# Side-chain swaps in an antibody against ribonuclease P protein

The target was the protein component of bacterial ribonuclease P, the enzyme that trims precursor tRNAs. The site spanned helices, strands and loops, mixing arginine and lysine with exposed hydrophobic side chains.

Target sequence: MLASLNRLTSSTDFARTTKSGARASTRTLAGYVLPEPSLTETKIGFIVSKSVGGSVSRHRVTRQLRHLSREQFHLLPTKSLVVVRAIQNTQDYSNDTVQLFNKLAEKVKKNTEVK

Starting antibody Fv: VH: EVQLVESGGGLVQPGGSLRLSCAASGFTYSDALDNWVRQAPGKGLEWVGEIEAKFNNYTTHYAESVKGRFTISRDDSKNSLYLQMNSLKTEDTAVYYCARDGGYDFDSDGPDQLSAPWGQGTTVTVSS VL: DIVMTQTPLSLSVTPGQPASISCKSSQSLDLFDDGLDLNWVLQKPGQSPQRLIYELFHRDSGVPDRFSGSGSGTDFTLKISRVEAEDVGVYYCMQDQDLPTFGQGTKLEIK

All structures and binding effects described here were predicted by computation, not measured in a laboratory. Numbering is sequential along each chain, and residues without a heavy-chain or light-chain label belong to the target. Each candidate was built from, and compared with, the best design so far.

## Heavy-chain His104 and Gly108, light-chain Leu98

The first candidate had histidine in place of heavy-chain Tyr104, glycine in place of heavy-chain Ser108 and leucine in place of light-chain Asp98. Only the tyrosine had made substantial contact, lying against Ser49, Arg85 and Ile87 and hydrogen-bonding to Arg85.

Predicted affinity was far lower, and no reliable complex emerged. Losing the tyrosine was a plausible cause, but no swap was tested alone.

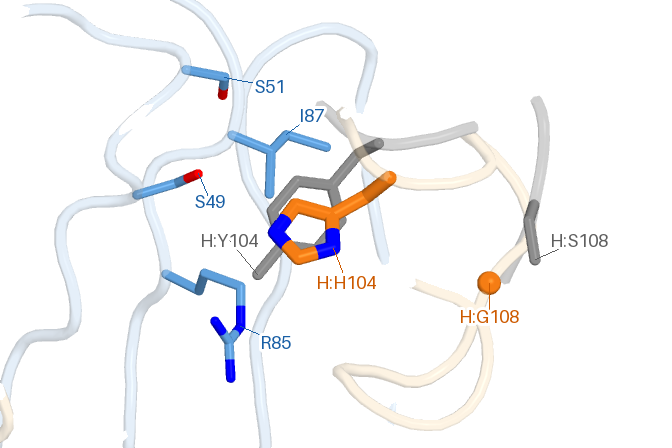
Heavy-chain swaps to His104 and Gly108 near Ser49, Ser51, Arg85 and Ile87, with old side chains gray, new ones orange and target residues blue. Throughout, dashed lines are the polar contacts of just the one model drawn; the text counts only contacts that most of the models share.

## Heavy-chain Glu113

Glutamate went in place of heavy-chain Gln113, a CDR-H3 residue without stable target contact.

The calculation favored this swap, and it was carried forward. Contacts did not explain why, since glutamate made no lasting ones either. General attraction to the basic site may have helped.

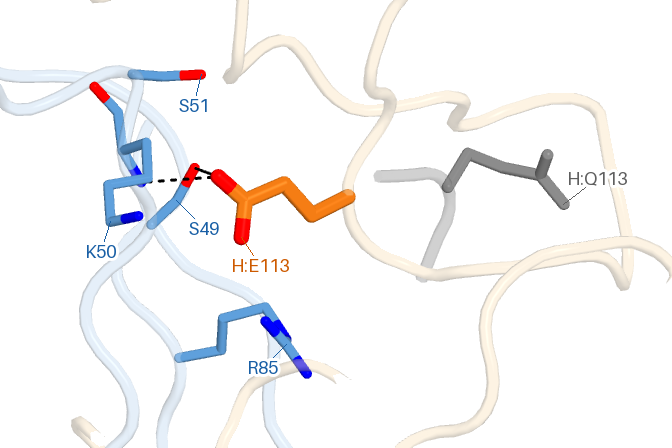
The heavy-chain Glu113 swap, overlaid near target Ser49, Lys50, Ser51 and Arg85.

## Heavy-chain Ala52, Val103 and Leu109

The heavy chain received alanine in place of its Glu52, valine in place of its Gly103 and leucine in place of its Asp109. The glutamate had hydrogen-bonded to Ser57 and the Gly54 backbone, the glycine had grazed Ser49 and Ser51, and the aspartate had paired with Arg23.

This was a far poorer predicted binder, with no dependable placement. Lost polar bonds or crowding could have been responsible.

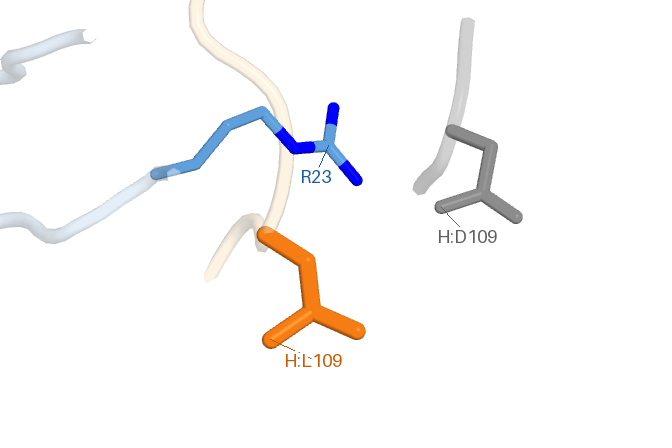
The heavy-chain Leu109 swap, overlaid near target Arg23.

## Light-chain Asn36

Asparagine was tried in place of light-chain Leu36, which had rested against Phe14 and Ile47 from CDR-L1.

The calculation strongly disfavored it and gave no trustworthy complex. A polar amide probably suited this hydrophobic patch poorly.

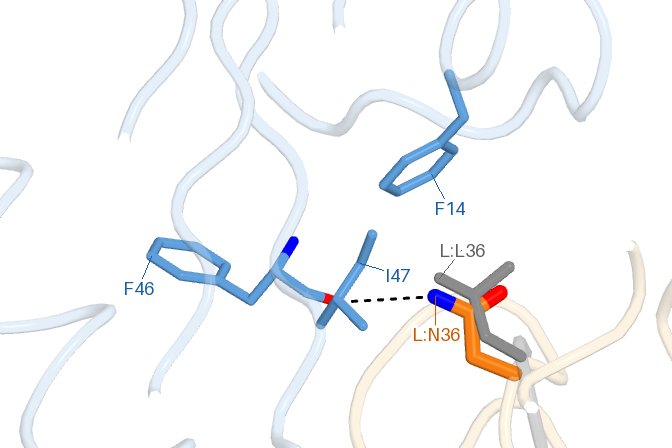
The light-chain Asn36 swap near target Phe14, Phe46 and Ile47.

## Heavy-chain Leu106, light-chain Ile56 and Ser96

This candidate put leucine in place of heavy-chain Phe106, isoleucine in place of light-chain Leu56 and serine in place of light-chain Asp96. The phenylalanine had covered Ser25 and Ile87, the leucine had brushed Ser11, and the aspartate had formed salt bridges with Lys50 and Arg58.

Predicted affinity fell sharply. The antibody shifted, and the ring's packing and those salt bridges disappeared. Either loss could have mattered.

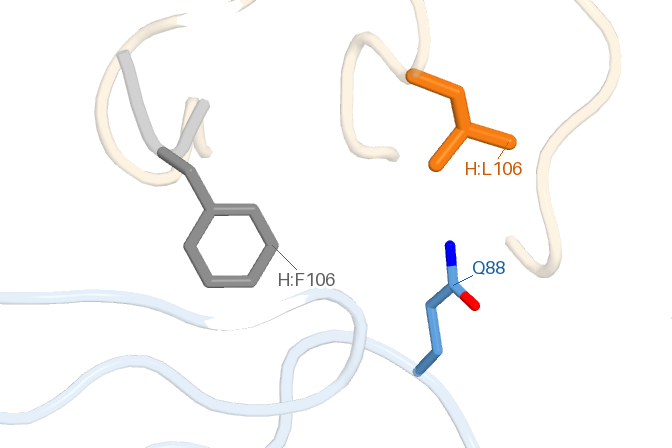
The heavy-chain Leu106 swap, overlaid near target Gln88.

## Heavy-chain Glu101

Glutamate went in place of heavy-chain Asp101, which had touched Lys50 from CDR-H3.

The result was a better predicted binder, and the swap was kept. Glutamate formed a salt bridge with Lys50, probably because its extra methylene brought the charge within reach. Heavy-chain Pro111 also settled against Tyr32.

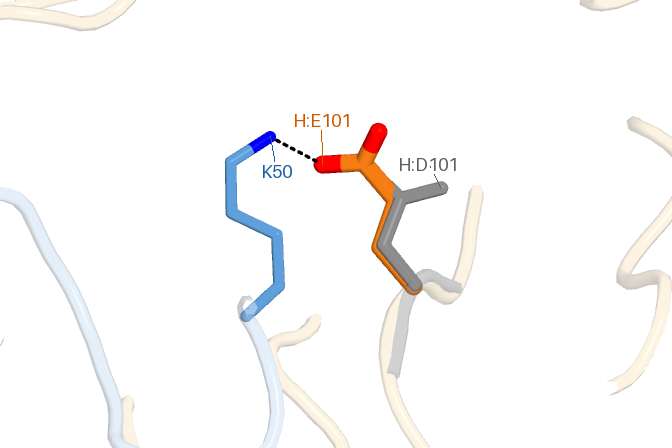
The heavy-chain Glu101 swap near target Lys50.

## Heavy-chain Ala111

Alanine was tried in place of heavy-chain Pro111, the CDR-H3 residue that now met Tyr32.

Predicted affinity was about unchanged, so proline stayed. Alanine contacted Arg85 instead and hydrogen-bonded to it through the binder's backbone, apparently an even trade.

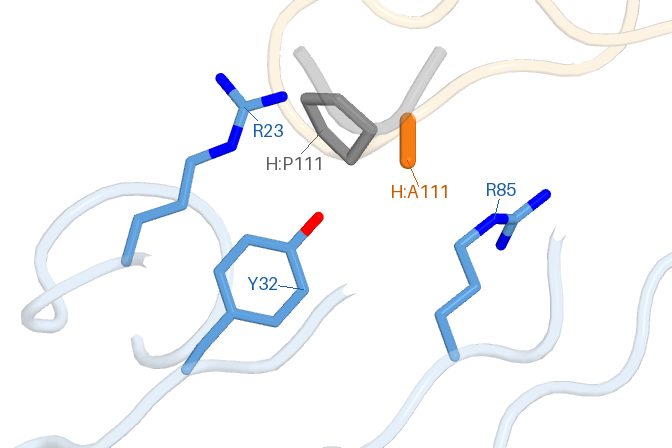
The heavy-chain Ala111 swap near target Arg23, Tyr32 and Arg85.

## Heavy-chain Asn31 and Asn102, light-chain Val55

Asparagines went in place of heavy-chain Asp31 and Gly102, with valine in place of light-chain Glu55. The aspartate had touched Ser51, and the glycine had skimmed Lys50 and Ser51. The glutamate had lain against Ile47 and paired with Arg85.

The candidate was heavily disfavored by the calculation and could not be placed reliably. Valine cannot form a salt bridge, though the asparagines may also have contributed.

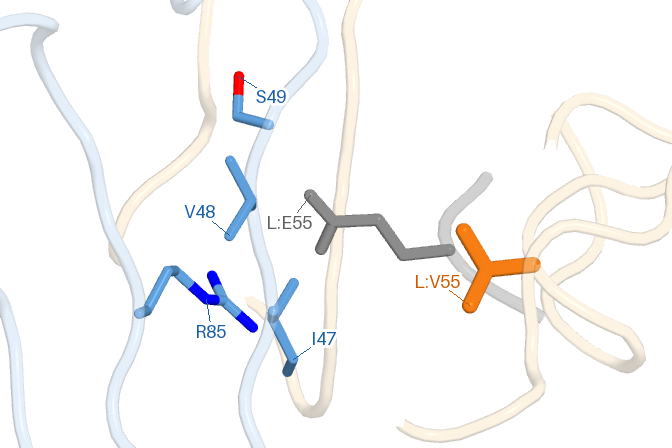
The light-chain Val55 swap near target Ile47, Val48, Ser49 and Arg85.

## Light-chain Glu34

Glutamate went in place of light-chain Asp34, a CDR-L1 residue that had contacted Phe14, hydrogen-bonded to the Phe46 backbone and paired with Arg66.

The calculation showed no clear preference, and aspartate remained. Glutamate preserved those interactions and also touched Gly45, suggesting that either acid fitted.

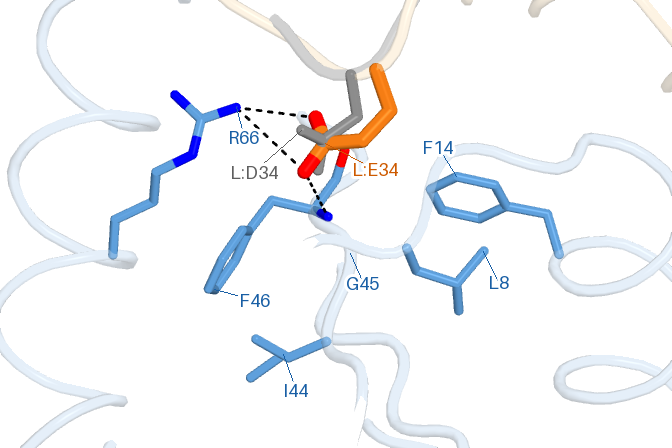
The light-chain Glu34 swap near target Phe14, Gly45, Phe46 and Arg66.

## Heavy-chain Leu56

Leucine was tried in place of heavy-chain Asn56, which had hydrogen-bonded from CDR-H2 to Asn89 and the Val52 backbone.

Predicted affinity was much lower. Leucine only grazed these residues and their neighbors. Although similar in size, its side chain cannot hydrogen-bond, which likely explained the loss.

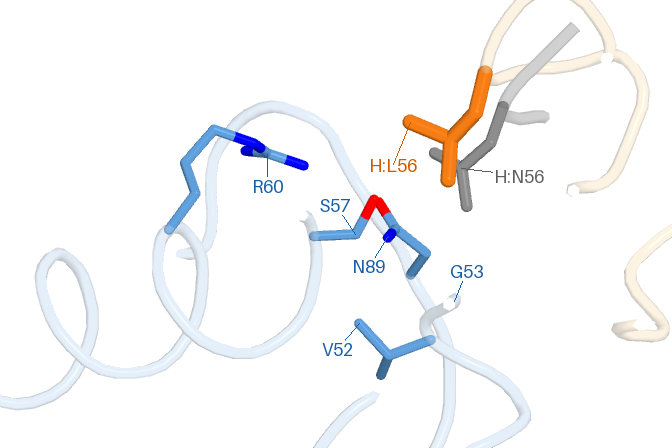
The heavy-chain Leu56 swap near target Val52, Ser57 and Asn89.

## Heavy-chain Val33

This candidate had valine in place of heavy-chain Leu33, a CDR-H1 residue nestled against Lys50, Gly53 and Gly54.

It was a far poorer predicted binder. Valine scarcely reached Lys50, which lost its salt bridges to heavy-chain Glu101 and light-chain Asp96, though it gained one to heavy-chain Glu50. The longer leucine may have held the lysine in position.

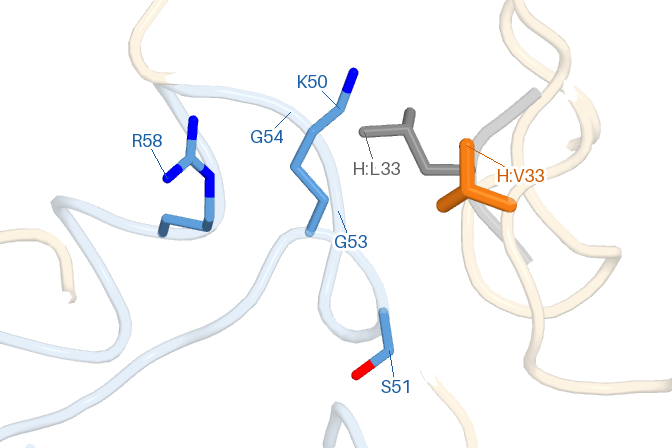
The heavy-chain Val33 swap near target Lys50, Gly53 and Gly54.

## Heavy-chain Asp113

Aspartate went in place of heavy-chain Glu113, by then in glancing contact with Ser49, Lys50, Ser51 and Arg85.

Predicted affinity hardly moved, and glutamate was retained. Aspartate made no persistent contact, so charge may have mattered more than reach here.

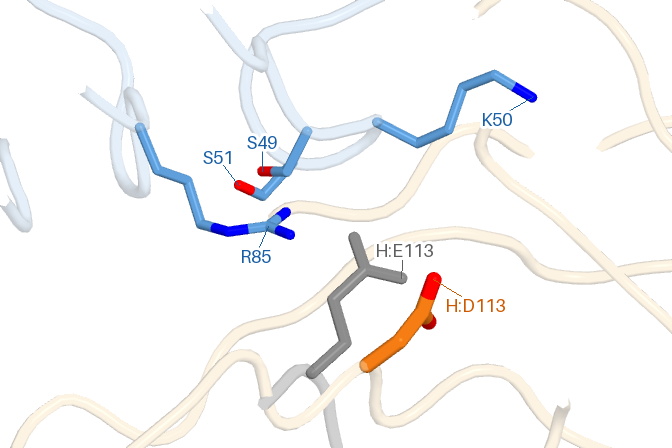
The heavy-chain Asp113 swap near target Ser49, Lys50, Ser51 and Arg85.

## Heavy-chain Gln52

Glutamine was tried in place of heavy-chain Glu52, which had touched Gly53 and hydrogen-bonded to Ser57 from CDR-H2.

The calculation disfavored it. The Gly53 contact survived, but the hydrogen bond vanished and heavy-chain Leu33 lost contact with Gly53 and Gly54. The charged carboxylate was probably the better acceptor for the serine hydroxyl.

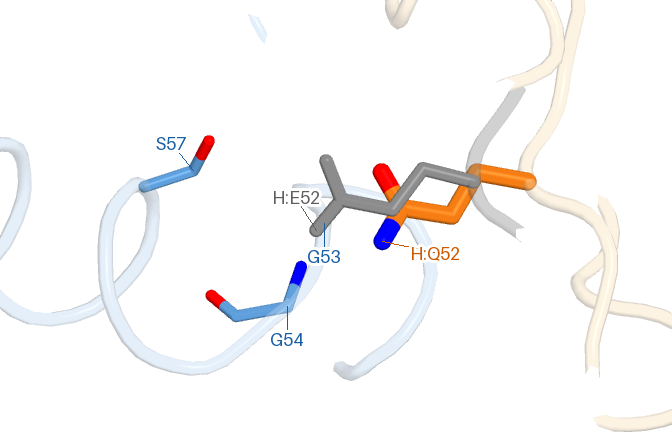
The heavy-chain Gln52 swap near target Gly53, Gly54 and Ser57.

## Heavy-chain Asn31, Ala55 and Pro113

The heavy chain received asparagine in place of its Asp31, alanine in place of its Phe55 and proline in place of its Glu113. The aspartate had touched Ser51, the phenylalanine had covered Asn89, Thr90 and Gln91, and the glutamate had made only faint contacts.

Predicted affinity dropped steeply. Asparagine still met Ser51 and proline brushed Arg85, but alanine made no stable contact. Losing the ring was a likely factor, inseparable here from losing the negative charges.

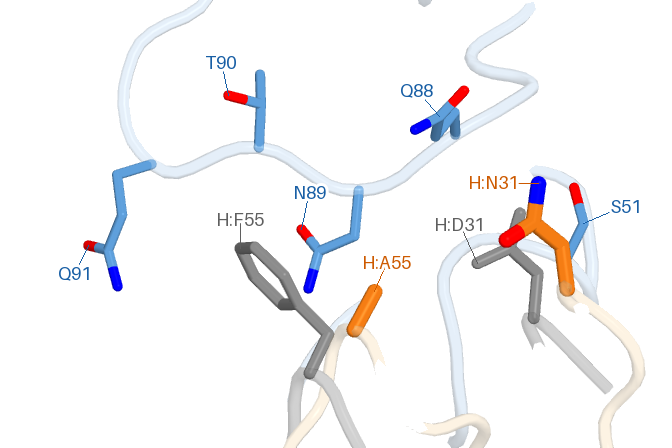
The heavy-chain Asn31 and Ala55 swaps near target Ser51, Asn89, Thr90 and Gln91.

## Light-chain Asn57

Asparagine went in place of light-chain Phe57, whose ring had leaned on Phe14 and Ala15 from CDR-L2.

This was a much poorer predicted binder. Asparagine merely skimmed Ser11, suggesting that this helix face needed a large nonpolar partner.

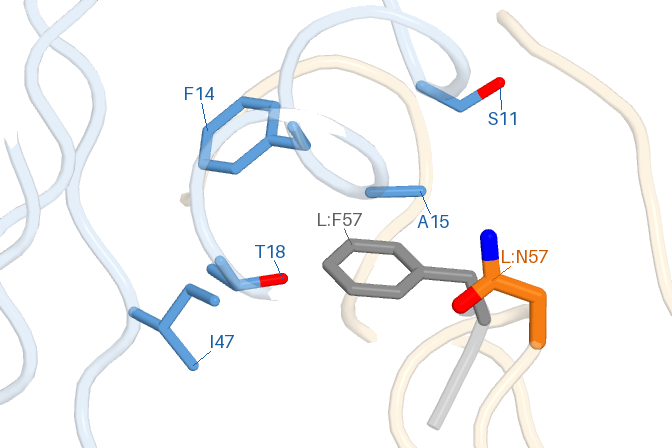
The light-chain Asn57 swap near target Ser11, Phe14 and Ala15.

## Heavy-chain Tyr111, light-chain Ser32 and Gly34

This candidate put tyrosine in place of heavy-chain Pro111, serine in place of light-chain Phe32 and glycine in place of light-chain Asp34. The proline had touched Tyr32, the phenylalanine His59 and Arg66, and the aspartate Phe14, Phe46 and Arg66.

Predicted affinity was higher, and all three swaps were carried forward. Tyrosine spread across Arg23, Ser25, Ala30 and Tyr32, hydrogen-bonding to the Ala24 backbone and, through its own backbone, to Arg85. Serine hydrogen-bonded to Arg7 and kept the backbone bond to Arg66, while glycine only grazed His59. The added contacts may have outweighed the lost Arg66 salt bridge, but no single swap could be credited.

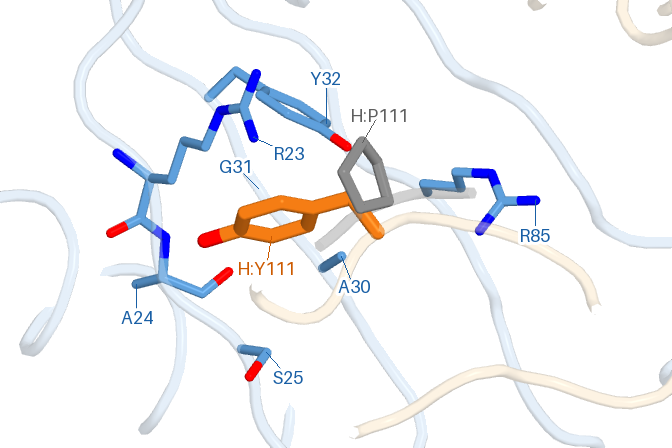
The heavy-chain Tyr111 swap near target Arg23, Ala24, Ser25, Ala30, Tyr32 and Arg85.

## Heavy-chain Asp33 and Asp113, light-chain Phe31

Aspartates went in place of heavy-chain Leu33 and Glu113, with phenylalanine in place of light-chain Leu31. The heavy-chain leucine had met Lys50, Gly53 and Gly54, and the glutamate now hydrogen-bonded to Ser49 and the Lys50 backbone. The light-chain leucine had lain along Thr9, Ser10 and Ser11.

The calculation strongly disfavored the combination and yielded no reliable complex. The earlier valine result made losing heavy-chain Leu33 a plausible cause, without clearing the other swaps.

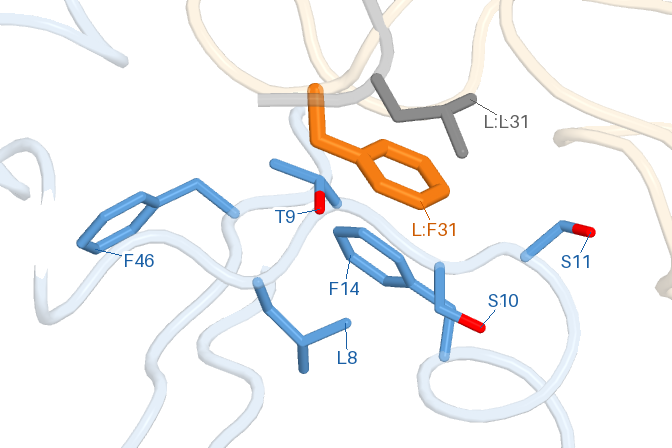
The light-chain Phe31 swap, overlaid near target Thr9, Ser10 and Ser11.

## The final design and what the predictions favored

The overall best design carried heavy-chain Glu101, Tyr111 and Glu113 with light-chain Ser32 and Gly34. It was a far better predicted binder than the start.

Final sequence: VH: EVQLVESGGGLVQPGGSLRLSCAASGFTYSDALDNWVRQAPGKGLEWVGEIEAKFNNYTTHYAESVKGRFTISRDDSKNSLYLQMNSLKTEDTAVYYCAREGGYDFDSDGYDELSAPWGQGTTVTVSS VL: DIVMTQTPLSLSVTPGQPASISCKSSQSLDLSDGGLDLNWVLQKPGQSPQRLIYELFHRDSGVPDRFSGSGSGTDFTLKISRVEAEDVGVYYCMQDQDLPTFGQGTKLEIK

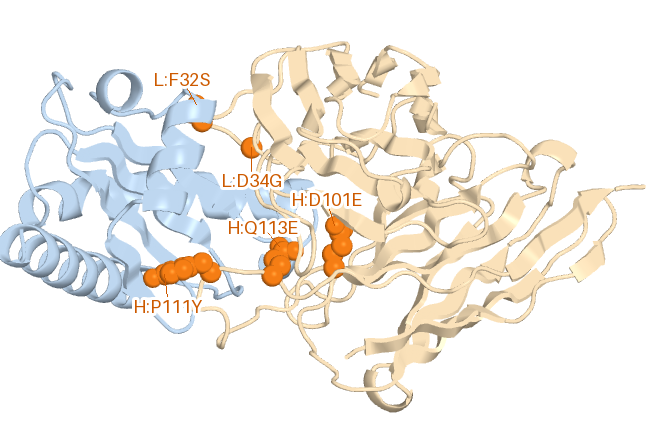
The final complex, with the target pale blue, the binder pale orange and side chains that differ from the start as orange spheres.

The predictions favored acids that could reach the target's basic residues: heavy-chain Glu101 at Lys50 and, judging from combined swaps, light-chain Asp96 at Lys50 and Arg58 and light-chain Glu55 at Arg85. Either acid served at heavy-chain position 113 when tested alone.

They also favored substantial nonpolar side chains, namely light-chain Leu36 and Phe57 around Phe14 and heavy-chain Leu33 beside Lys50. Aromatic rings at heavy-chain positions 55, 104 and 111 had support only from combined swaps. Along the stretch from Val52 to Ser57, the preference was for hydrogen bonding by heavy-chain Glu52 and Asn56.

The changes to avoid, by these predictions, were placing polar amides on the hydrophobic patch, shortening heavy-chain Leu33, and removing the polar groups that CDR-H2 presented to the target.